Scientist: The target is a bacterial pentapeptide repeat-containing protein, possibly just one domain of it: MVPYGRNLSTNCSGIELIEEDLSYTNLEEFDLSKANLQKTDLSYANLRGADLSEASLQGANLRGADLTGAYLNRTNLQGADLDGAALEYVDLSTSIYNEETIWTKGFSPNDDTGLEESFGNILD

The starting design is an 80-residue minibinder: GEEEIHEIMKKAFAKISGIKEFEMELKFSPNEIIITIYVKKTGKTYILEVPVEPSDNDEEKVSKAKFILLKNVLRIIKEQ

Co-folded model of the target and the binder:
């Protein structure tokens, strides 16, 4: 039996929250791996260190969210709005995004520490 | 068990909401968990109804309860 595993208070792996309003919530270090967060409002949410690996954030509102150190491996960010989001210490090399994904001004998805031109997955 | 679920939900609410001073009670029925949250600062009481199935294990109950909590927590935060 895999009853309550580690960190059960923050374990939301696989949760279905499509189109929900989670703005301004504290989800720091939450396990949201494989979650369905399509079109979810996560504006100004605290997602520092959250595990969003394999989650879908397609069309999600992440304006002003704090994603510092979040795990975004294989995360679907197509059409997501990340304008104003904090993205320090994230690795986007396996994330899925497209030309409709909106990034914080000056941010480059394949150079998440710089403000210079990006040649990441979106630009290439 | 019910005691573990109660502690998990207390910790989740405290973390998500940032509210430190509250009381939480859970009432378990075969098809429903009722979460009652009393916020000491405002004196307000919130009742959250969590649909469950009799066949749900503890992990499934916690997952369903967290879903309902997350759907309602913004309203609770804003009423502080």

Where do they meet?

Colleague: The binder's first two helices lie against target loops running from about L8 to F30. Every structure and outcome here is a computational prediction for that interface, not a measurement.

Scientist: The first trial is K11->E/K66->L. The binder's K11, in helix 1, grazes target S9. Its K66, in helix 2, hydrogen-bonds to the target backbone at L8 and N11 and rests against S9 and C12. Predicted gain, loss or no change?

Colleague: Gain, making this the best design so far. L66 gives up the hydrogen bonds but still meets S9 and C12, E11 only brushes N7 and S9, and the binder's E59 and V62 now reach target L8. Nonpolar packing may suit this patch, though neither substitution can be credited alone.

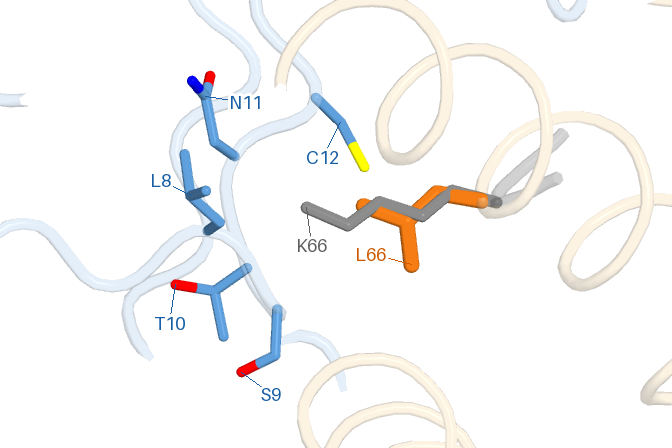
K66->L beside target L8, S9, N11 and C12, with the old side chain gray, the new one orange and the target's residues blue. In every panel, a dashed line is a polar contact in that particular model; a bond that most other predictions lack is treated as absent in the text.

Scientist: In that design, binder E59 forms a salt bridge with target R6 and touches L8, while binder V73 skims T25. Would E59->D/V73->L strengthen the predicted grip?

Colleague: No, it weakens it greatly, leaving no reliable pose. Aspartate keeps the charge but may fall short of R6, or the larger leucine may crowd its surroundings.

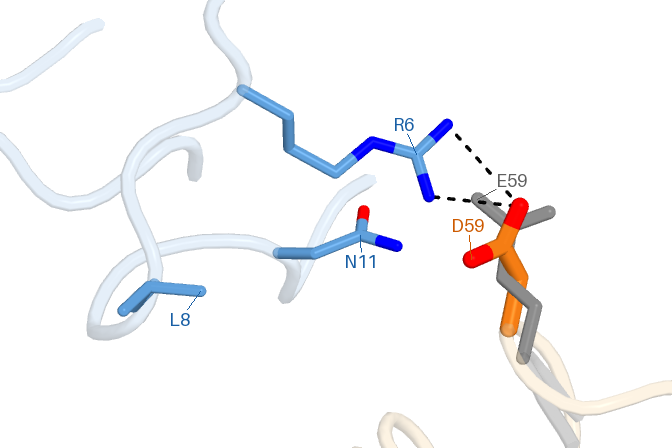
E59->D with target R6, L8 and N11.

Scientist: Binder A12 sits against target S9. Does A12->Q disrupt the modelled association?

Colleague: Yes, severely, and the binder's placement becomes uncertain. Helix 1 probably lies too close to the loop to admit a long side chain here.

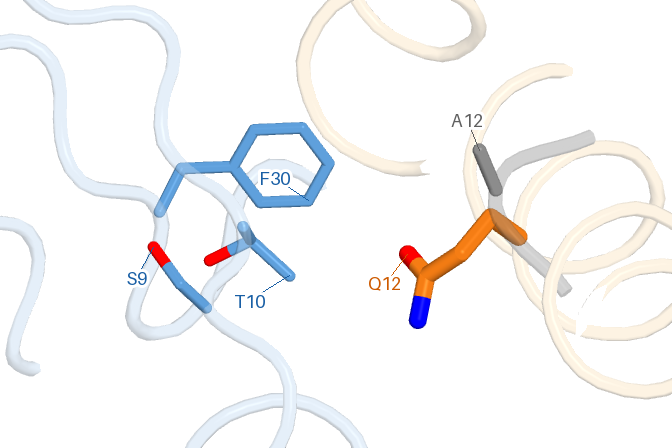
A12->Q with target S9, T10 and F30.

Scientist: Binder I16 contacts target T25 and F30 and shares a backbone hydrogen bond with N26, while binder F67 covers I15 and L17. Predicted gain, loss or no change from I16->L/F67->D?

Colleague: Loss. L16 keeps only F30, and D67 only I15. Binder L66 picks up N11 and K71 picks up L17, but K71 loses a salt bridge to target E20. Both altered shape at 16 and a charge beside greasy target residues could contribute.

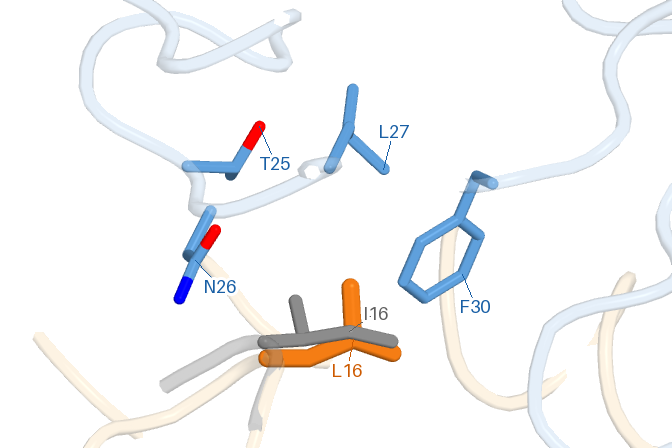
I16->L with target T25, N26, L27 and F30.

Scientist: Binder K15 lies along target T10, E28 and F30, with hydrogen bonds involving its own backbone and N26, and the backbone of E28. Binder V62 touches L8. Would K15->W/V62->W tighten the predicted hold?

Colleague: No, it is far weaker, with no convincing arrangement of the pair. Either bulky ring system could be hard to accommodate.

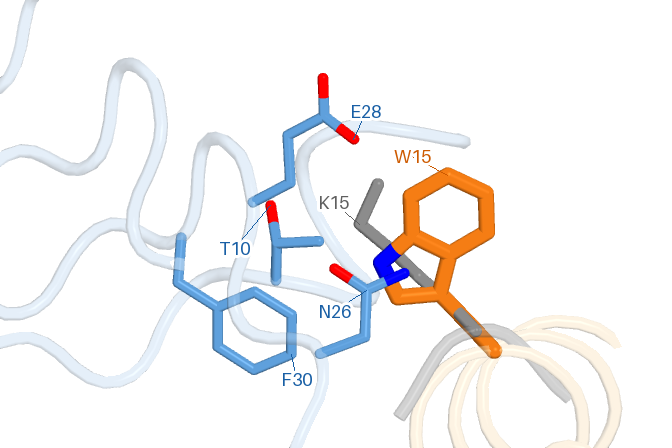
K15->W with target T10, N26, E28 and F30.

Scientist: Binder L66 meets target S9 and C12, and binder L70 meets L17 and L22. Does L66->V/L70->F disrupt the computed association?

Colleague: Yes, badly, and no dependable complex emerges. Both positions stay hydrophobic, so shape seems to matter: valine reaches less far and phenylalanine needs more room.

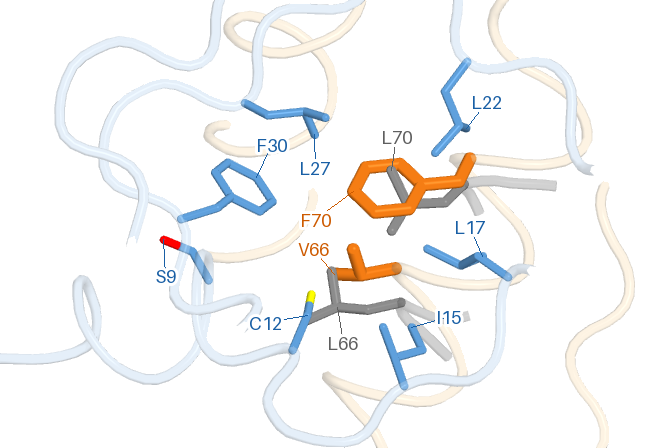
L66->V/L70->F with target S9, C12, L17 and L22.

Scientist: What about I16->W/L66->V, changing the binder's contacts with T25, N26 and F30 and with S9 and C12? Predicted gain, loss or no change?

Colleague: A large loss, without a trustworthy pose. Valine at 66 is shared with the previous trial, which makes it suspect, but tryptophan could also overfill the space at 16.

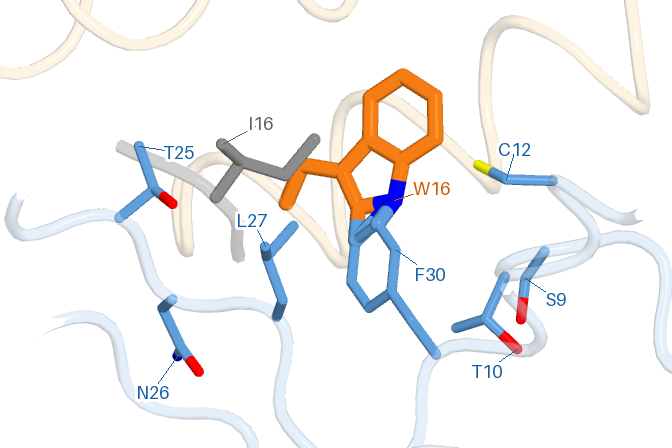
I16->W with target T25, N26, L27 and F30.

Scientist: K15->D/E59->K reverses two binder charges, one beside target E28 and the other paired with R6. Would that strengthen predicted binding?

Colleague: No, it weakens it sharply, and the docking is unresolved. Each new residue would face a like charge, so repulsion is plausible at either site.

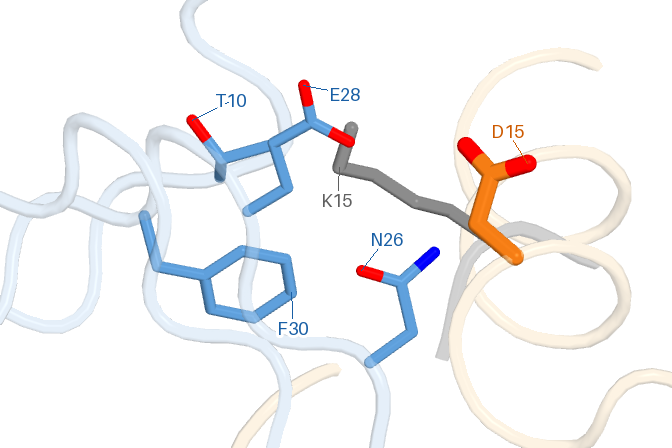
K15->D with target T10, N26, E28 and F30.

Scientist: K15->Q/I16->Q alters the binder neighbors that together engage target T10, T25, N26, E28 and F30. Does it disrupt the modelled association?

Colleague: Yes, heavily, with no clear binding position left. Glutamine can still make backbone hydrogen bonds, so the lost charge or the poorer nonpolar cover for F30 seems a likelier cause.

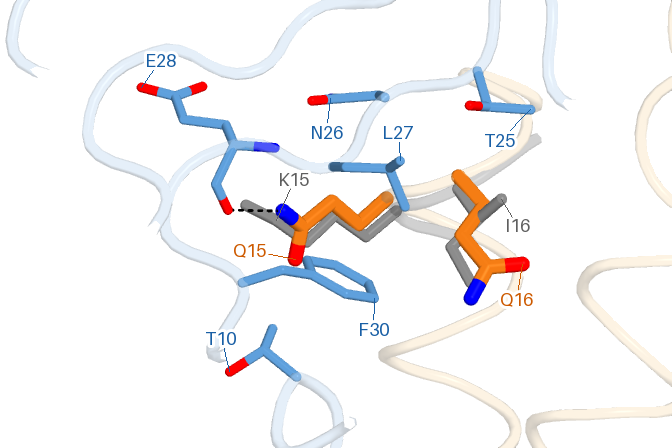
K15->Q/I16->Q with target T10, T25, N26, E28 and F30.

Scientist: Binder L66 rests on target S9 and C12, and binder L74 on D21. Predicted gain, loss or no change from L66->R/L74->I?

Colleague: A large loss, and the complex cannot be placed with confidence. Arginine brings length and charge, while isoleucine branches close to the helix backbone. This trial cannot separate their effects.

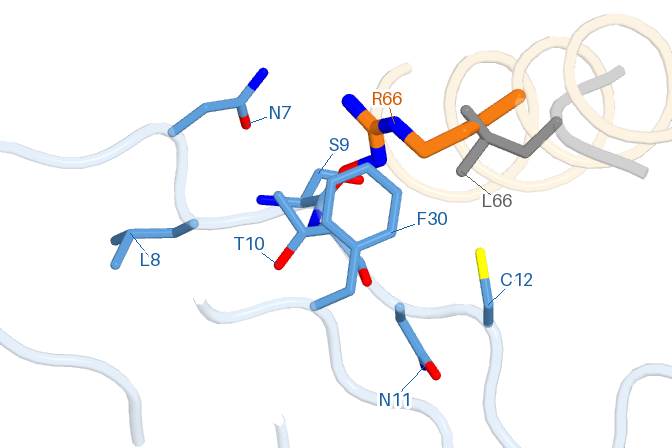
L66->R with target L8, S9, N11 and C12.

Scientist: Would K15->T/V62->L improve the expected grip? The binder's lysine spans target T10, E28 and F30, and its valine touches L8.

Colleague: No, it is much weaker, with no settled pose. Threonine may be too short for that span. Every replacement of K15 has fared poorly, though always alongside another substitution.

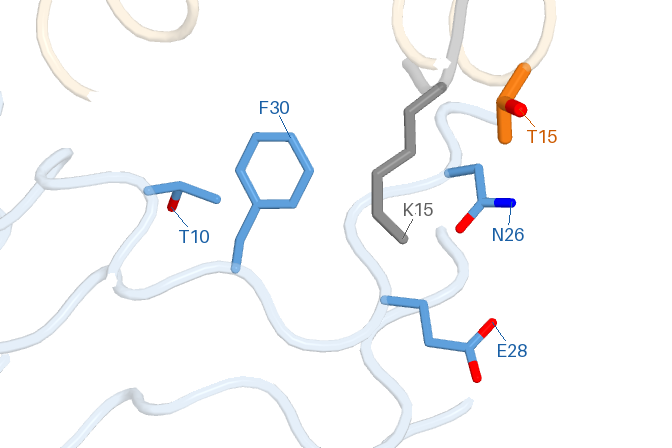
K15->T with target T10, N26, E28 and F30.

Scientist: Binder K27, in the first strand, has no steady partner on the target. Does K27->D disrupt the predicted association?

Colleague: No, it is about the same, so the substitution is not kept. D27 finds no lasting partner either, which probably explains why reversing the charge matters so little.

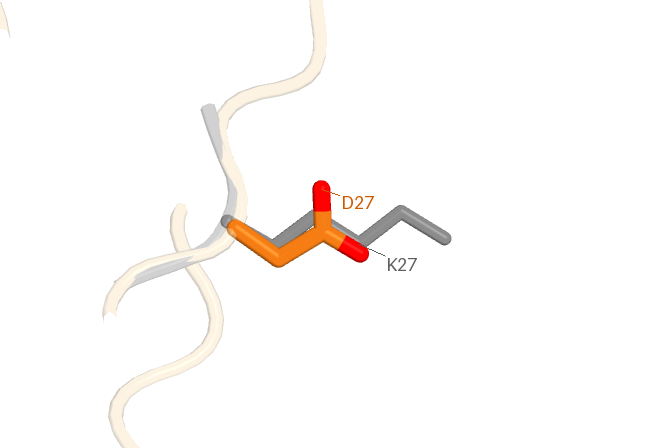
K27->D, with no target residue close enough to be drawn.

Scientist: E11->K/F67->L restores the binder's original lysine where glutamate brushes target N7 and S9, and replaces the ring lying on I15 and L17. Predicted gain, loss or no change?

Colleague: Gain, and this becomes the best design so far. K11 just grazes S9, L67 retains I15 and L17, and binder K71 loses its salt bridge to E20. Leucine may fit better, or lysine may suit this acidic target, but the contacts don't explain the gain.

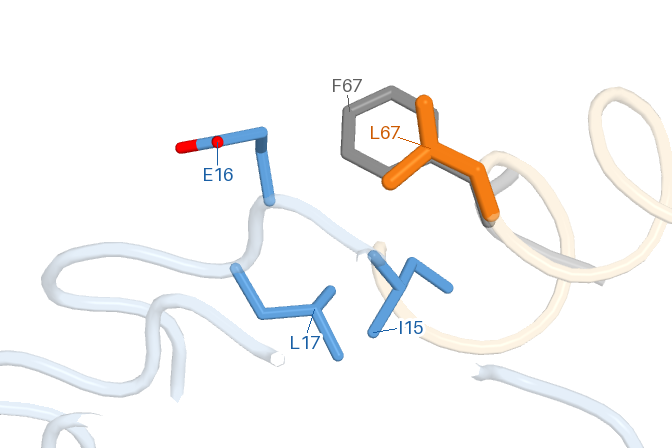
F67->L with target I15, E16 and L17.

Scientist: In that design, binder L74 leans on target D21. Would L74->A strengthen the predicted grip?

Colleague: Yes, greatly, and it is now the best design so far. A74 touches both D21 and L22. Further along helix 2, binder I77 gains target Y24 and T25, and K78 hydrogen-bonds to S23. Removing bulk apparently lets the end of the helix settle against the loop.

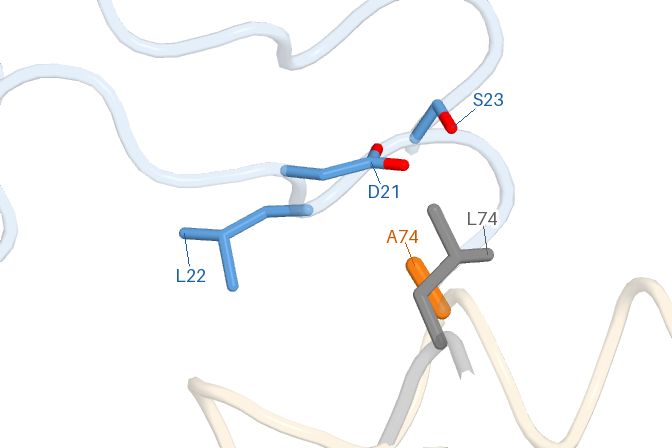
L74->A with target D21, L22 and S23.

Scientist: Binder L66 now rests on target S9. Does L66->R, by itself, disrupt the modelled association?

Colleague: Yes, it is weakened. R66 hydrogen-bonds to the backbone of L8 and N11, as the starting lysine does, and touches C12. However, its S9 contact goes, and binder E59 loses L8. Compact nonpolar packing seems worth more here than those hydrogen bonds.

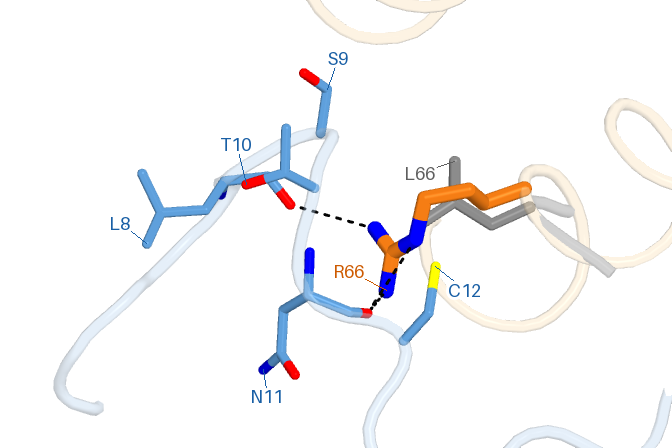
L66->R with target L8, S9, N11 and C12.

Scientist: Binder L70 sits on target L17 and L22, and binder V73 skims T25. Predicted gain, loss or no change from L70->I/V73->I?

Colleague: Loss. Both isoleucines keep those partners, and binder I16 gains target L27, but binder I77 loses Y24. The altered shapes may nudge the end of helix 2 away.

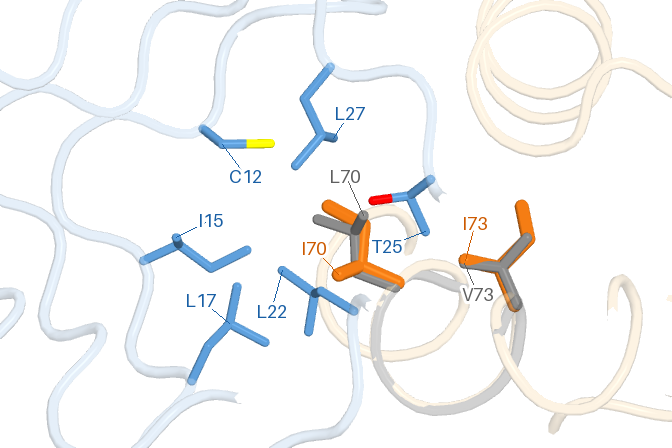
L70->I/V73->I with target L17, L22 and T25.

Scientist: Would A12->I/L70->Q strengthen predicted binding? The binder's alanine meets target S9, and its leucine meets L17 and L22.

Colleague: No, it weakens it drastically, leaving no credible pose. Isoleucine may crowd position 12, as glutamine seems to, and a polar amide at 70 is a poor match for the target's leucines.

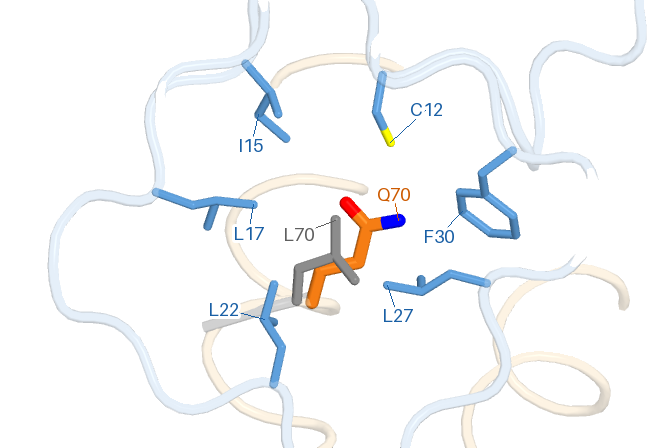
L70->Q laid onto the earlier design's pose, with target I15, L17, L22 and L27.

Scientist: Binder A74 touches target D21 and L22. Does A74->Y disrupt the computed association?

Colleague: Yes, it is weaker. Y74 keeps D21 but not L22, binder I77 loses Y24, and K78 loses its hydrogen bond to S23. Like leucine, tyrosine appears to prop the helix away from the loop.

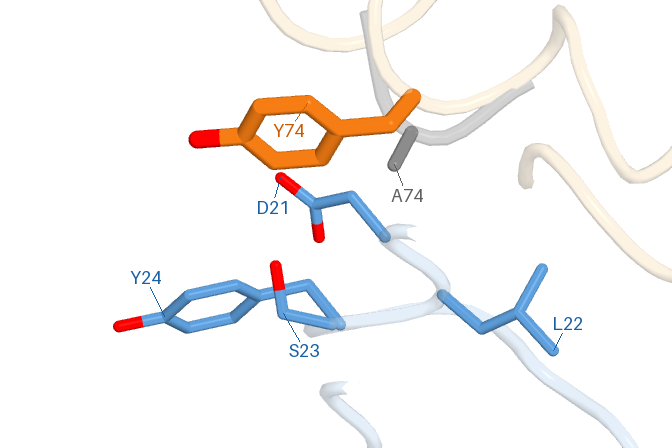
A74->Y with target D21, L22, S23 and Y24.

Scientist: Neither K27 nor K44, in the binder's first and third strands, steadily touches the target. Predicted gain, loss or no change from K27->D/K44->I?

Colleague: Essentially no change, and neither is kept. The new residues also make no consistent contact, so they presumably have little influence on the interface.

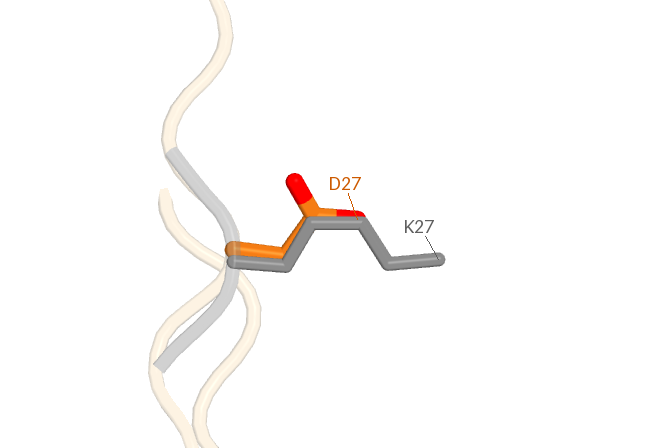
K27->D, with no target residue near enough to show.

Scientist: Which design comes out best overall?

Colleague: The one carrying K66->L/F67->L/L74->A, with position 11 back at lysine. It is predicted to bind far better than the start, with a confidently modelled interface.

Its sequence is: GEEEIHEIMKKAFAKISGIKEFEMELKFSPNEIIITIYVKKTGKTYILEVPVEPSDNDEEKVSKALLILLKNVARIIKEQ

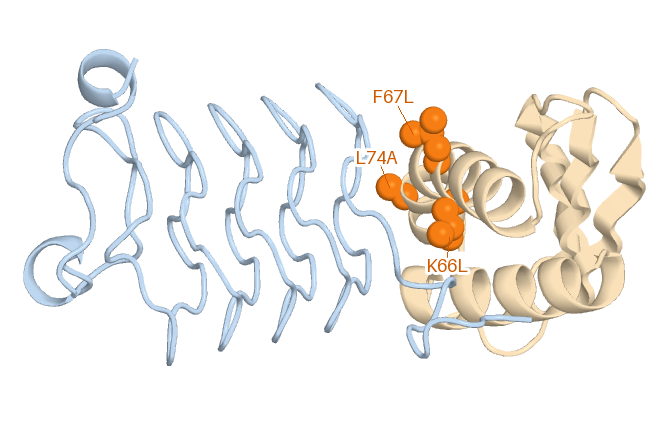
The whole final complex, with the target pale blue, the binder pale orange and the side chains that differ from the start as orange spheres.

Scientist: So what does this target want from a binder?

Colleague: The predictions favor two helices lying close against its loops. On helix 1, they favor I8 against target L8 and S9, a small alanine at 12, and K15 and I16 along the stretch from T25 to F30. On helix 2, they favor E59 and V62 at target L8, leucine at 66 against S9, and leucines at 67 and 70 over I15, L17 and L22, with K71 beside E20. Alanine at 74 seems to let I77 and K78 engage target D21, S23, Y24 and T25.

The clearest evidence, from single substitutions, argues against larger side chains at binder positions 12 and 74 and against arginine at 66. Paired substitutions suggest, less firmly, avoiding polar residues at 67 and 70, changes of shape at 16 and 70, and charges that match nearby target charges. The changes tried at strand positions 27 and 44 offer no predicted benefit.